Fitting an antibody to a bacterial nucleotidyl transferase domain

A surface that mixes oily side chains with charged and polar ones poses a chemical problem: a binder has to cover the former without stripping the latter of water and leaving them unpaired. The target here, a bacterial polymerase nucleotidyl transferase domain-containing protein, presents such a surface to an antibody Fv.

Target sequence: MTTSHDIRTLIQIIVNKLVAEYAPKQVILFGSYAYGAPGPDSDIDLLIIKETPERFIDRWMAVKRILTGTHPSVPLEAIVLTPDEIEKRLAVGDQFIKEIFNKGEVLYAA

Starting design: VH: QVQLVQSGAEVKKPGASVKVSCKAFGYTFTGYPMHWVRQAPGQGLEWVGWINPYDGATNYAQKFQGRVTMTRDTSISTAYMELSRLRSDDTAVYYCARRDTTTKGIAIWGQGTMVTVSS VL: DIQMTQSPSSVSASVGDRVTIACRASESVLLQLNWYQQRPGKAPQLLIYAADNLASGVPSRFSGSGSGTDFTLTINSLQPEDFATYYCQQNLSLPLTFGGGTKLEIK

The two are predicted to dock like this:
């Protein structure tokens, strides 16, 4: 069974691989592993902030490829947004994005 | 308790190097980046750089690029900052600092290491 | 690099006063703005993170606001222990950068 210390090591491995292969601006952990009570089926939830001209589909595919095989026993969900996209969401009061910034844990900043 | 304990004060001459240590207690050392921040007497805070203790990756502020080296020894949970070719304006208190395990953003600071560069 | 400009650089105030400190970033830092309190001779302490969230143990008389480039720290009903220097700091992009500080002096 994965403990909170074991999951933190896994999260660090994931972040290191993203940094090496995707070069994000920032990675924020959110959801139950950041501010909830994670259970056996909980996802690792990441907001990946990246300055990129890539289309949304290309970002998702790249992250999925990079992280293949890193988390075989733990589901992972990733959202890749540009700073401009985040600003636009915050300007219209997007509470999901606001919560990630208020409660999420910054795992990496470039 | 999560704690960062730094090496003692140093007095150096211009042109020398200094290596400050920061020993981590009470947490998984490799799970959190370690920042270094300095403060000249009577002045503000200045970020020097950070190290990811998991893989040793670093990022330095441009002002220090080429003069600073950050390393770690994971077997003793210790981070190091070495600053070379010291000048009188490098006189400062040097802090290591870490973000907390909580999402509340609590930063944990070492007690500071005074480095004096006598001109 | 993202430049952080604080104002004022110092302020004198009396116990019970309301004090406001401004911080401006040279480009958007989204919500990634922290405030630190530093008492003389001590390491800085985290006061506010993500623009408006109080760190653990920080009294409710402290508050933060803002997003993007303009941020404010407010102290309502100033107490003698609030006599310190305050720094803003962006943590969106490396290098992490601090404002120049605001020294709060009690009259």
């Amino acid at each position: 069974m994965t403990t909170s210390h074991d999951i933190r090591t896994l999260i660090q491995i994931i972040v290191n691989k993203l940094v090496a292969e995707y070069a994000p601006k920032q990675v924020i952990l959110f959801g139950s592993y950041a501010y909830g009570a994670p259970g056996p089926d909980s996802d690792i939830d990441l907001l990946i902030i990246k300055e990129t001209p890539e289309r949304f589909i290309d970002r998702w595919m790249a992250v999925k490829r990079i992280l293949t095989g890193t988390h075989p026993s733990v589901p992972l969900e990733a959202i890749v947004l540009t700073p401009d996209e985040i600003e636009k969401r915050l300007a219209v009061g997007d509470q999901f994005i606001k919560e990630i910034f208020n409660k999420g844990e910054v795992l990496y900043a470039a | 308790q999560v704690q960062l304990v730094q090496s003692g004060a140093e007095v150096k001459k211009p042109g020398a190097s200094v290596k400050v240590s920061c020993k981590a207690f009470g947490y998984t050392f490799t799970g959190y980046p370690m920042h270094w921040v300095r403060q000249a007497p009577g002045q503000g805070l200045e970020w020097v750089g950070w190290i990811n203790p998991y893989d040793g990756a670093t990022n330095y502020a441009q002002k220090f690029q080429g003069r600073v080296t950050m390393t770690r020894d994971t077997s003793i949970s210790t981070a190091y900052m070495e600053l070379s070719r010291l000048r009188s304006d490098d006189t400062a208190v040097y802090y290591c600092a870490r973000r907390d395990t909580t999402t509340k953003g609590i930063a944990i600071w070492g007690q500071g290491t005074m480095v004096t560069v006598s001109s | 690099d993202i430049q952080m400009t604080q104002s004022p650089s110092s302020v004198s105030a009396s116990v019970g006063d309301r004090v406001t400190i401004a911080c401006r970033a040279s480009e958007s830092v989204l919500l990634q703005l922290n405030w630190y309190q530093q008492r003389p001779g001590k390491a800085p302490q985290l006061l506010i993170y993500a623009a408006d969230n109080l760190a653990s143990g920080v009294p409710s008389r402290f508050s933060g606001s803002g997003s993007g480039t303009d941020f404010t720290l407010t102290i309502n009903s100033l107490q003698p222990e609030d006599f310190a220097t305050y720094y803003c700091q962006q943590n969106l992009s490396l290098p992490l950068t601090f404002g120049g500080g605001t020294k709060l002096e009690i009259k």

All structures and outcomes here are computed, not measured. HC and LC mark the antibody's heavy and light chains, each numbered sequentially rather than by an antibody scheme. Every variant is compared with the parent sequence, meaning the best design so far.

1. Would swapping the parent sequence for the LC S28->H and LC S93->E variant improve predicted binding? Result: No, a large setback. The serines hydrogen bond to target E87 and K25, respectively, and the variant cannot be placed reliably on the target. Larger side chains may disturb those bonds, but neither substitution can be singled out.

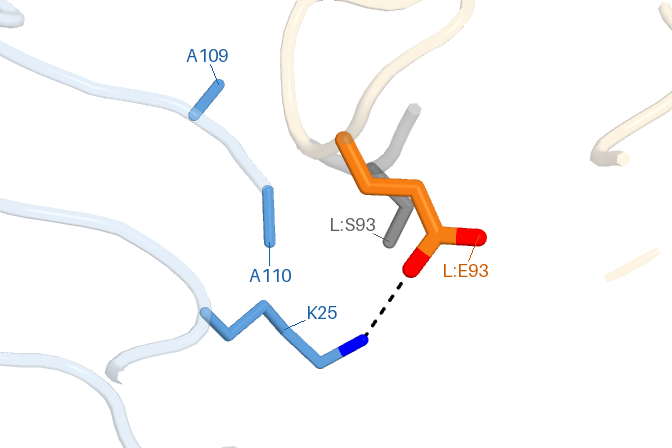
LC S93->E beside target K25, A109 and A110, with the old side chain gray, the new one orange and the target's residues blue. Throughout, dashed lines are the polar contacts of just the one model drawn; a bond that most other predictions lack is treated as absent in the text.

2. What do LC D52->W and LC N53->L do to predicted affinity? Result: They lower it sharply. LC D52 forms a salt bridge with target K98, and LC N53 hydrogen bonds to target N102. The hydrophobic replacements cannot reproduce those pairings, which may be why no dependable binding mode emerges.

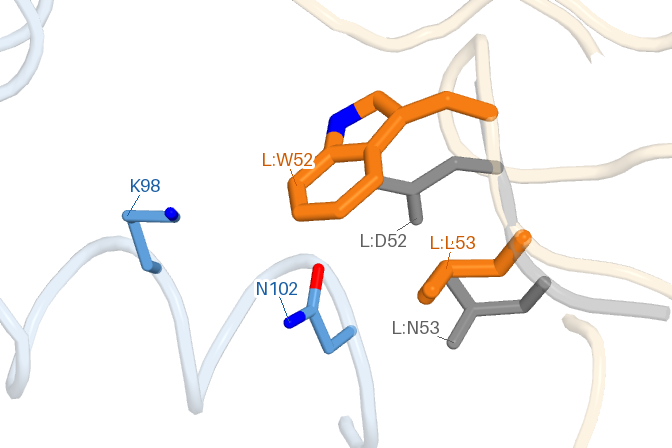
LC D52->W and LC N53->L with target K98 and N102.

3. Would you expect LC N91->Q to destabilise the complex? Result: No, the complex is predicted to be stabilised, and the substitution is kept. Both residues hydrogen bond to target Q26 through their backbone, so the contacts do not explain the benefit of the longer side chain.

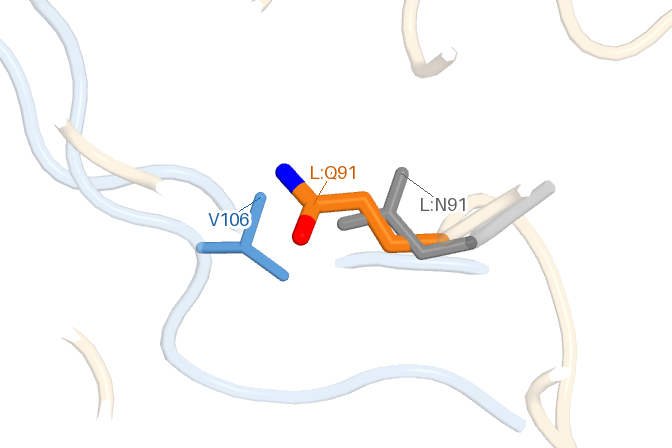
LC N91->Q near target V106.

4. With LC S93->V and LC L94->Y, is binding tightened or loosened? Result: Tightened, by the prediction, and both carry forward. LC S93 by now only grazes the target, whereas valine rests against target K25, plausibly along its hydrocarbon stem. The tyrosine keeps the leucine's contact with target A109 and its main-chain hydrogen bond to target A110. Elsewhere, LC L30 picks up target I49, while the HC loses contacts with target R8, T9 and K103. Either substitution could be responsible.

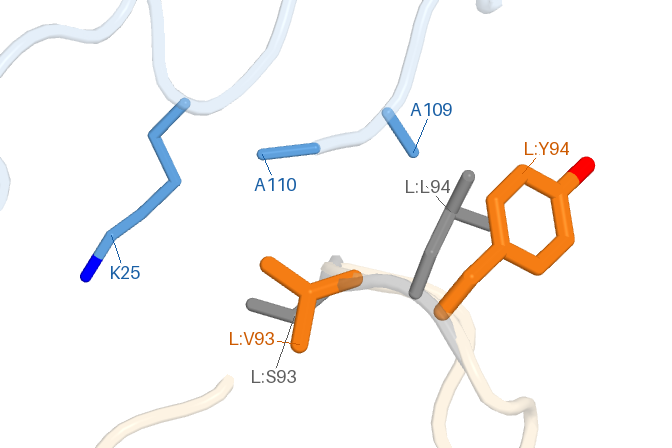
LC S93->V and LC L94->Y with target K25, A109 and A110.

5. Would adopting LC Q32->G and LC Y94->N improve our hit? Result: No, a major predicted setback, with no trustworthy model of the complex. Glycine removes a side chain that hydrogen bonds to target Q26 and lies against target F101. Asparagine offers target A109 less surface than tyrosine does. Either loss could matter.

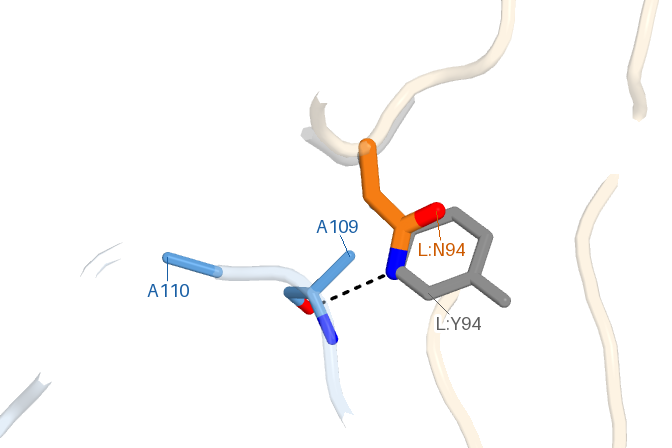
LC Y94->N with target A109 and A110.

6. What does HC A57->D do to predicted affinity? Result: It leaves it about unchanged, and the parent sequence stays. Neither residue holds a contact with the target, so the added charge probably faces solvent.

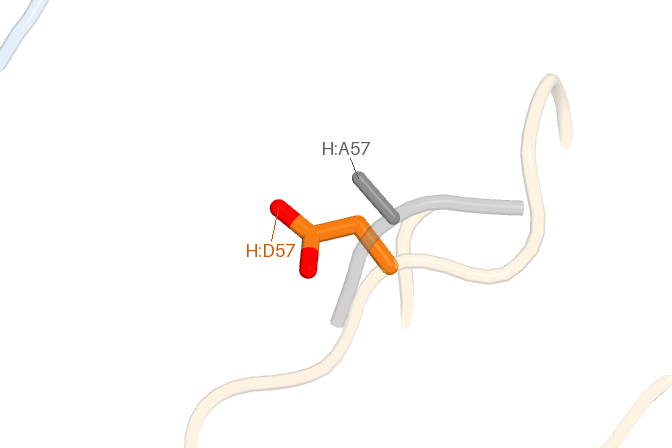
HC A57->D, with no target residue near enough to draw.

7. Would you expect LC S28->N and LC L92->F to destabilise the complex? Result: No, the modelled complex is stabilised, and both join the parent sequence. Phenylalanine retains the backbone hydrogen bond to target Q26 and extends the packing from target K25 to Q26 and I49. LC N28 touches target E87 without the serine's hydrogen bond, and that glutamate instead bonds to framework LC S67 and the backbone of LC G68. Broader packing and the new bonds could each help, despite lost contacts between LC V93 and target K25 and between HC K104 and target G104.

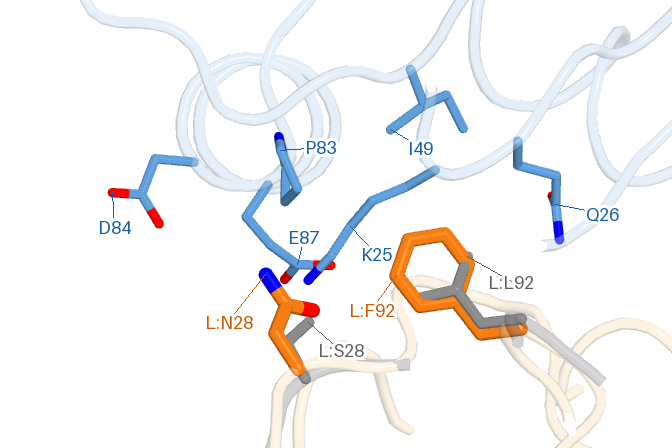
LC S28->N and LC L92->F with target K25, Q26, I49, P83, D84 and E87.

8. With LC Y94->F, is binding tightened or loosened? Result: Greatly loosened, in the prediction. The ring still meets target A109, adds contact with target A110 and keeps its main-chain bond, so local contacts do not explain the cost of losing a hydroxyl. Farther away, target E87 trades LC S67 and LC G68 for a hydrogen bond with LC N28, suggesting that the antibody sits differently.

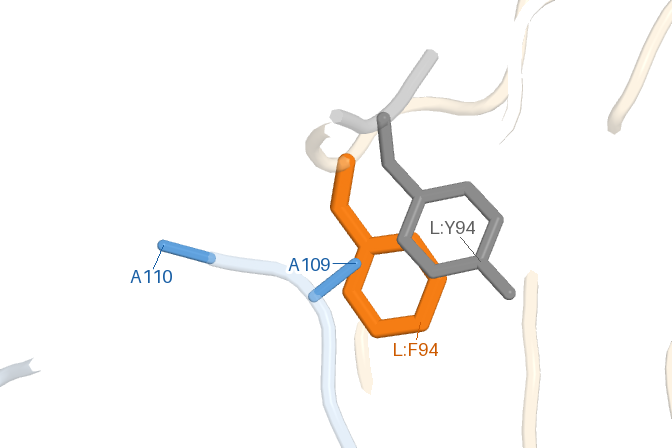
LC Y94->F with target A109 and A110.

9. Would the HC D100->G and LC F92->L variant improve on the parent sequence? Result: No, predicted binding falls steeply, and no convincing placement is found. Leucine gives up the ring that spans target K25, Q26 and I49, although earlier designs tolerate it. HC D100 has no lasting target contact, but glycine might make its loop too flexible. The two effects cannot be separated.

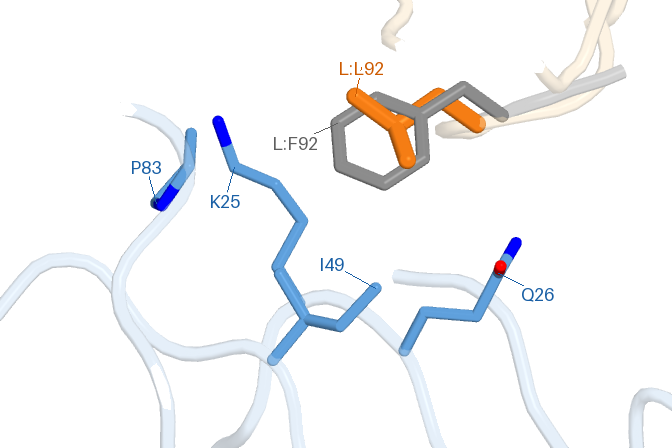
LC F92->L with target K25, Q26, I49 and P83.

10. What does LC Q32->N do to predicted affinity? Result: It lowers it. Asparagine still touches target F101 but loses both the hydrogen bond and the packing with target Q26. One methylene shorter, the amide apparently cannot reach its partner.

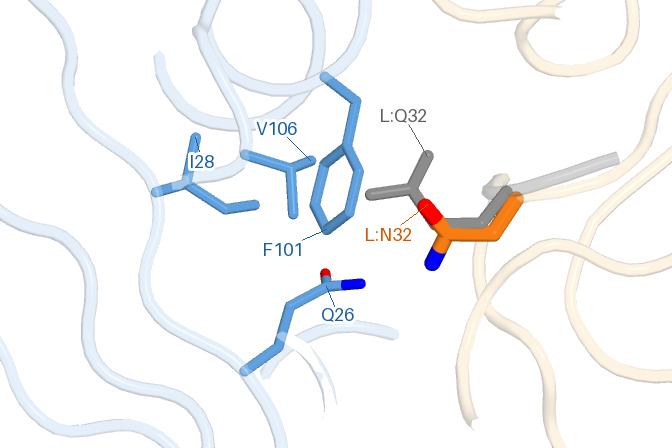
LC Q32->N with target Q26, I28, F101 and V106.

11. Would you expect LC L31->V and LC F92->W to destabilise the complex? Result: Yes, it is predicted to be strongly destabilised, and its geometry becomes uncertain. Valine may fall short of target L90 and F101, which the leucine covers, while tryptophan may be too bulky beside target K25, Q26 and I49.

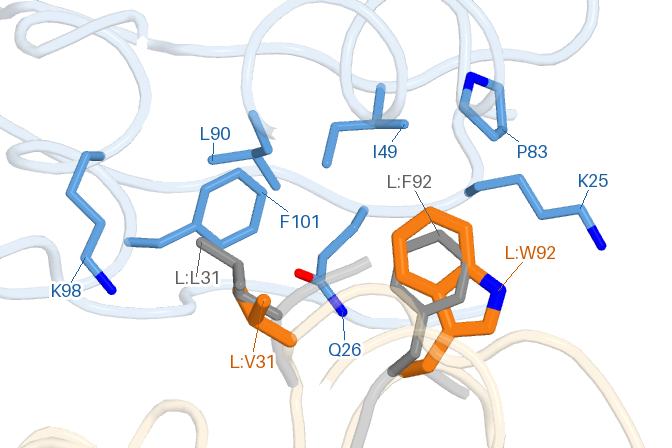
LC L31->V and LC F92->W with target K25, Q26, I49, P83, L90, K98 and F101.

12. With LC V93->S, is binding tightened or loosened? Result: Much loosened, as modelled. Valine only brushes target A109 and A110, and serine actually adds a hydrogen bond to the backbone of target A110, so the contacts do not account for the drop. Perhaps the branched valine helps hold the loop in shape.

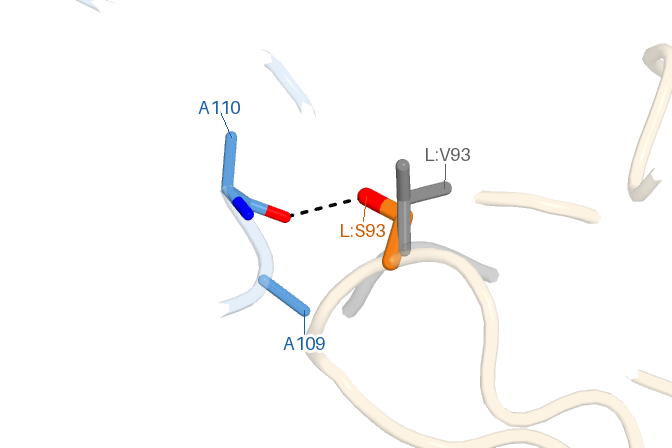
LC V93->S with target A109 and A110.

13. Would switching to the HC Y54->D variant improve our hit? Result: Yes, a predicted improvement, and it becomes the parent sequence. The tyrosine lies against target Q12 and I13 in the starting design, but by this stage it has no persistent contact, and neither does aspartate. A longer-range electrostatic effect is possible, though no contact explains the gain.

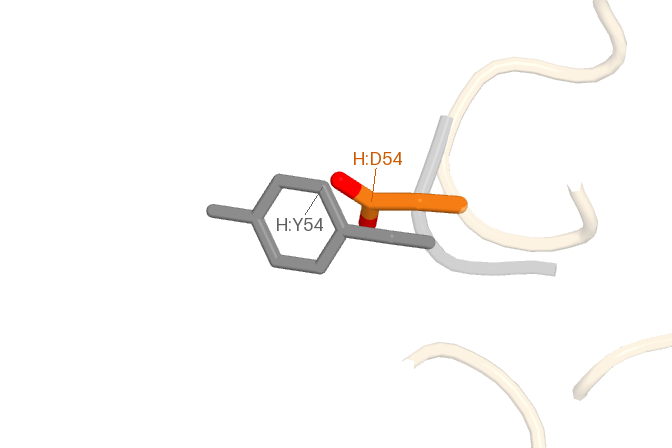
HC Y54->D, with no target residue near enough to draw.

14. What do HC T101->K and LC Y49->N do to predicted affinity? Result: They lower it. HC position 101 makes no stable contact either way, and LC position 49 only skims target N102 before and after. However, LC N53 loses its hydrogen bond to target N102. The tyrosine may support that bond, though the lysine could also contribute to the loss.

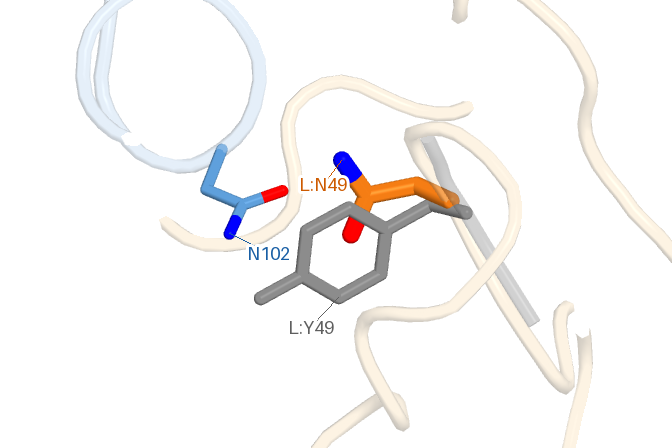
LC Y49->N with target N102.

15. Would you expect LC L31->V and LC V93->K to destabilise the complex? Result: Yes, severely so in the prediction, which yields no reliable arrangement. The leucine against target L90 and F101 is again shortened, and a long, charged side chain replaces a valine that lightly touches target K25 and A110. Both variants carrying LC L31->V fare badly, which casts suspicion on it without isolating it.

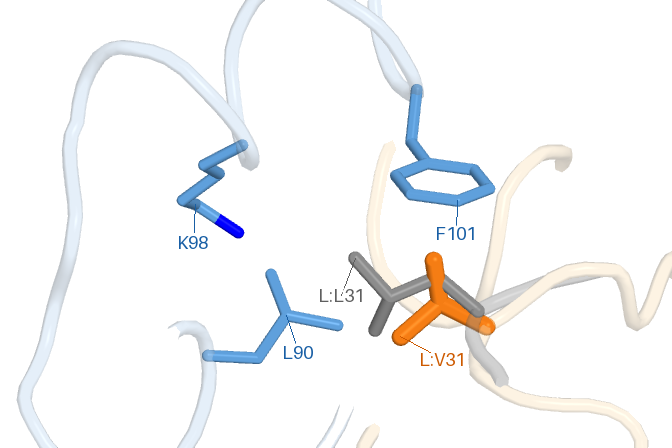
LC L31->V with target L90, K98 and F101.

16. With LC N28->S, is binding tightened or loosened? Result: Loosened, by the prediction. Asparagine makes only glancing contact with target P83, D84 and E87. Serine regains a hydrogen bond to target E87, but LC S67 loses its own. The two serines may compete for the glutamate, with the framework bond the more useful.

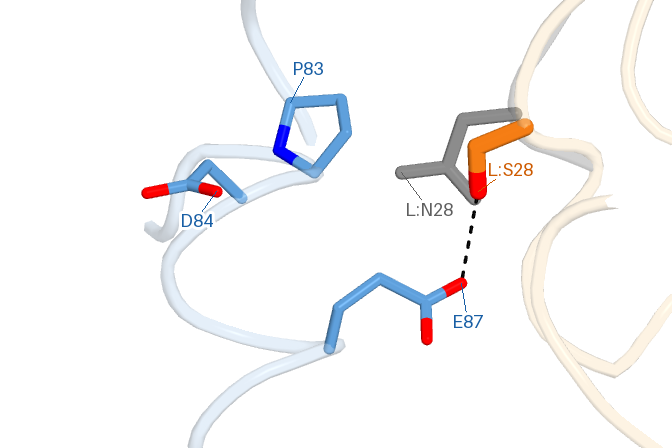
LC N28->S with target P83, D84 and E87.

The best design overall is variant 13, which combines HC Y54->D with LC S28->N, N91->Q, L92->F, S93->V and L94->Y. It is predicted to bind far better than the starting design, and its interface is modelled with confidence.

Final design: VH: QVQLVQSGAEVKKPGASVKVSCKAFGYTFTGYPMHWVRQAPGQGLEWVGWINPDDGATNYAQKFQGRVTMTRDTSISTAYMELSRLRSDDTAVYYCARRDTTTKGIAIWGQGTMVTVSS VL: DIQMTQSPSSVSASVGDRVTIACRASENVLLQLNWYQQRPGKAPQLLIYAADNLASGVPSRFSGSGSGTDFTLTINSLQPEDFATYYCQQQFVYPLTFGGGTKLEIK

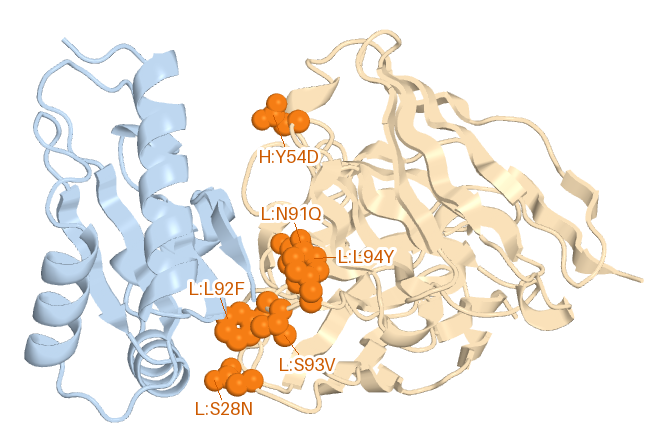
The final complex, with the target pale blue, the binder pale orange and side chains that differ from the start as orange spheres.

The predictions favor an interface carried by the LC, with HC T102 and T103 adding contacts at target E105 and G104. Hydrophobic side chains suit the oily patch: LC L30 and L31 together cover target I49, P83, I86, L90 and F101, and LC F92 spans target K25, Q26 and I49. Polar groups want partners with enough reach, namely LC Q32 for target Q26, acidic LC D52 for target K98 and LC N53 for target N102. The backbones of LC Q91 and F92 also bond to target Q26, and that of LC Y94 to target A110.

The predictions also favor valine over serine at LC 93, tyrosine over phenylalanine at LC 94, aspartate at HC 54, and asparagine at LC 28, which appears to leave target E87 to LC S67 and G68. They argue against shortening LC Q32 and, less certainly because those substitutions come in pairs, against trimming LC L31, resizing LC F92 or making LC D52 and N53 hydrophobic. Avoid judging a substitution by one new hydrogen bond, since several variants gain one and still lose predicted affinity.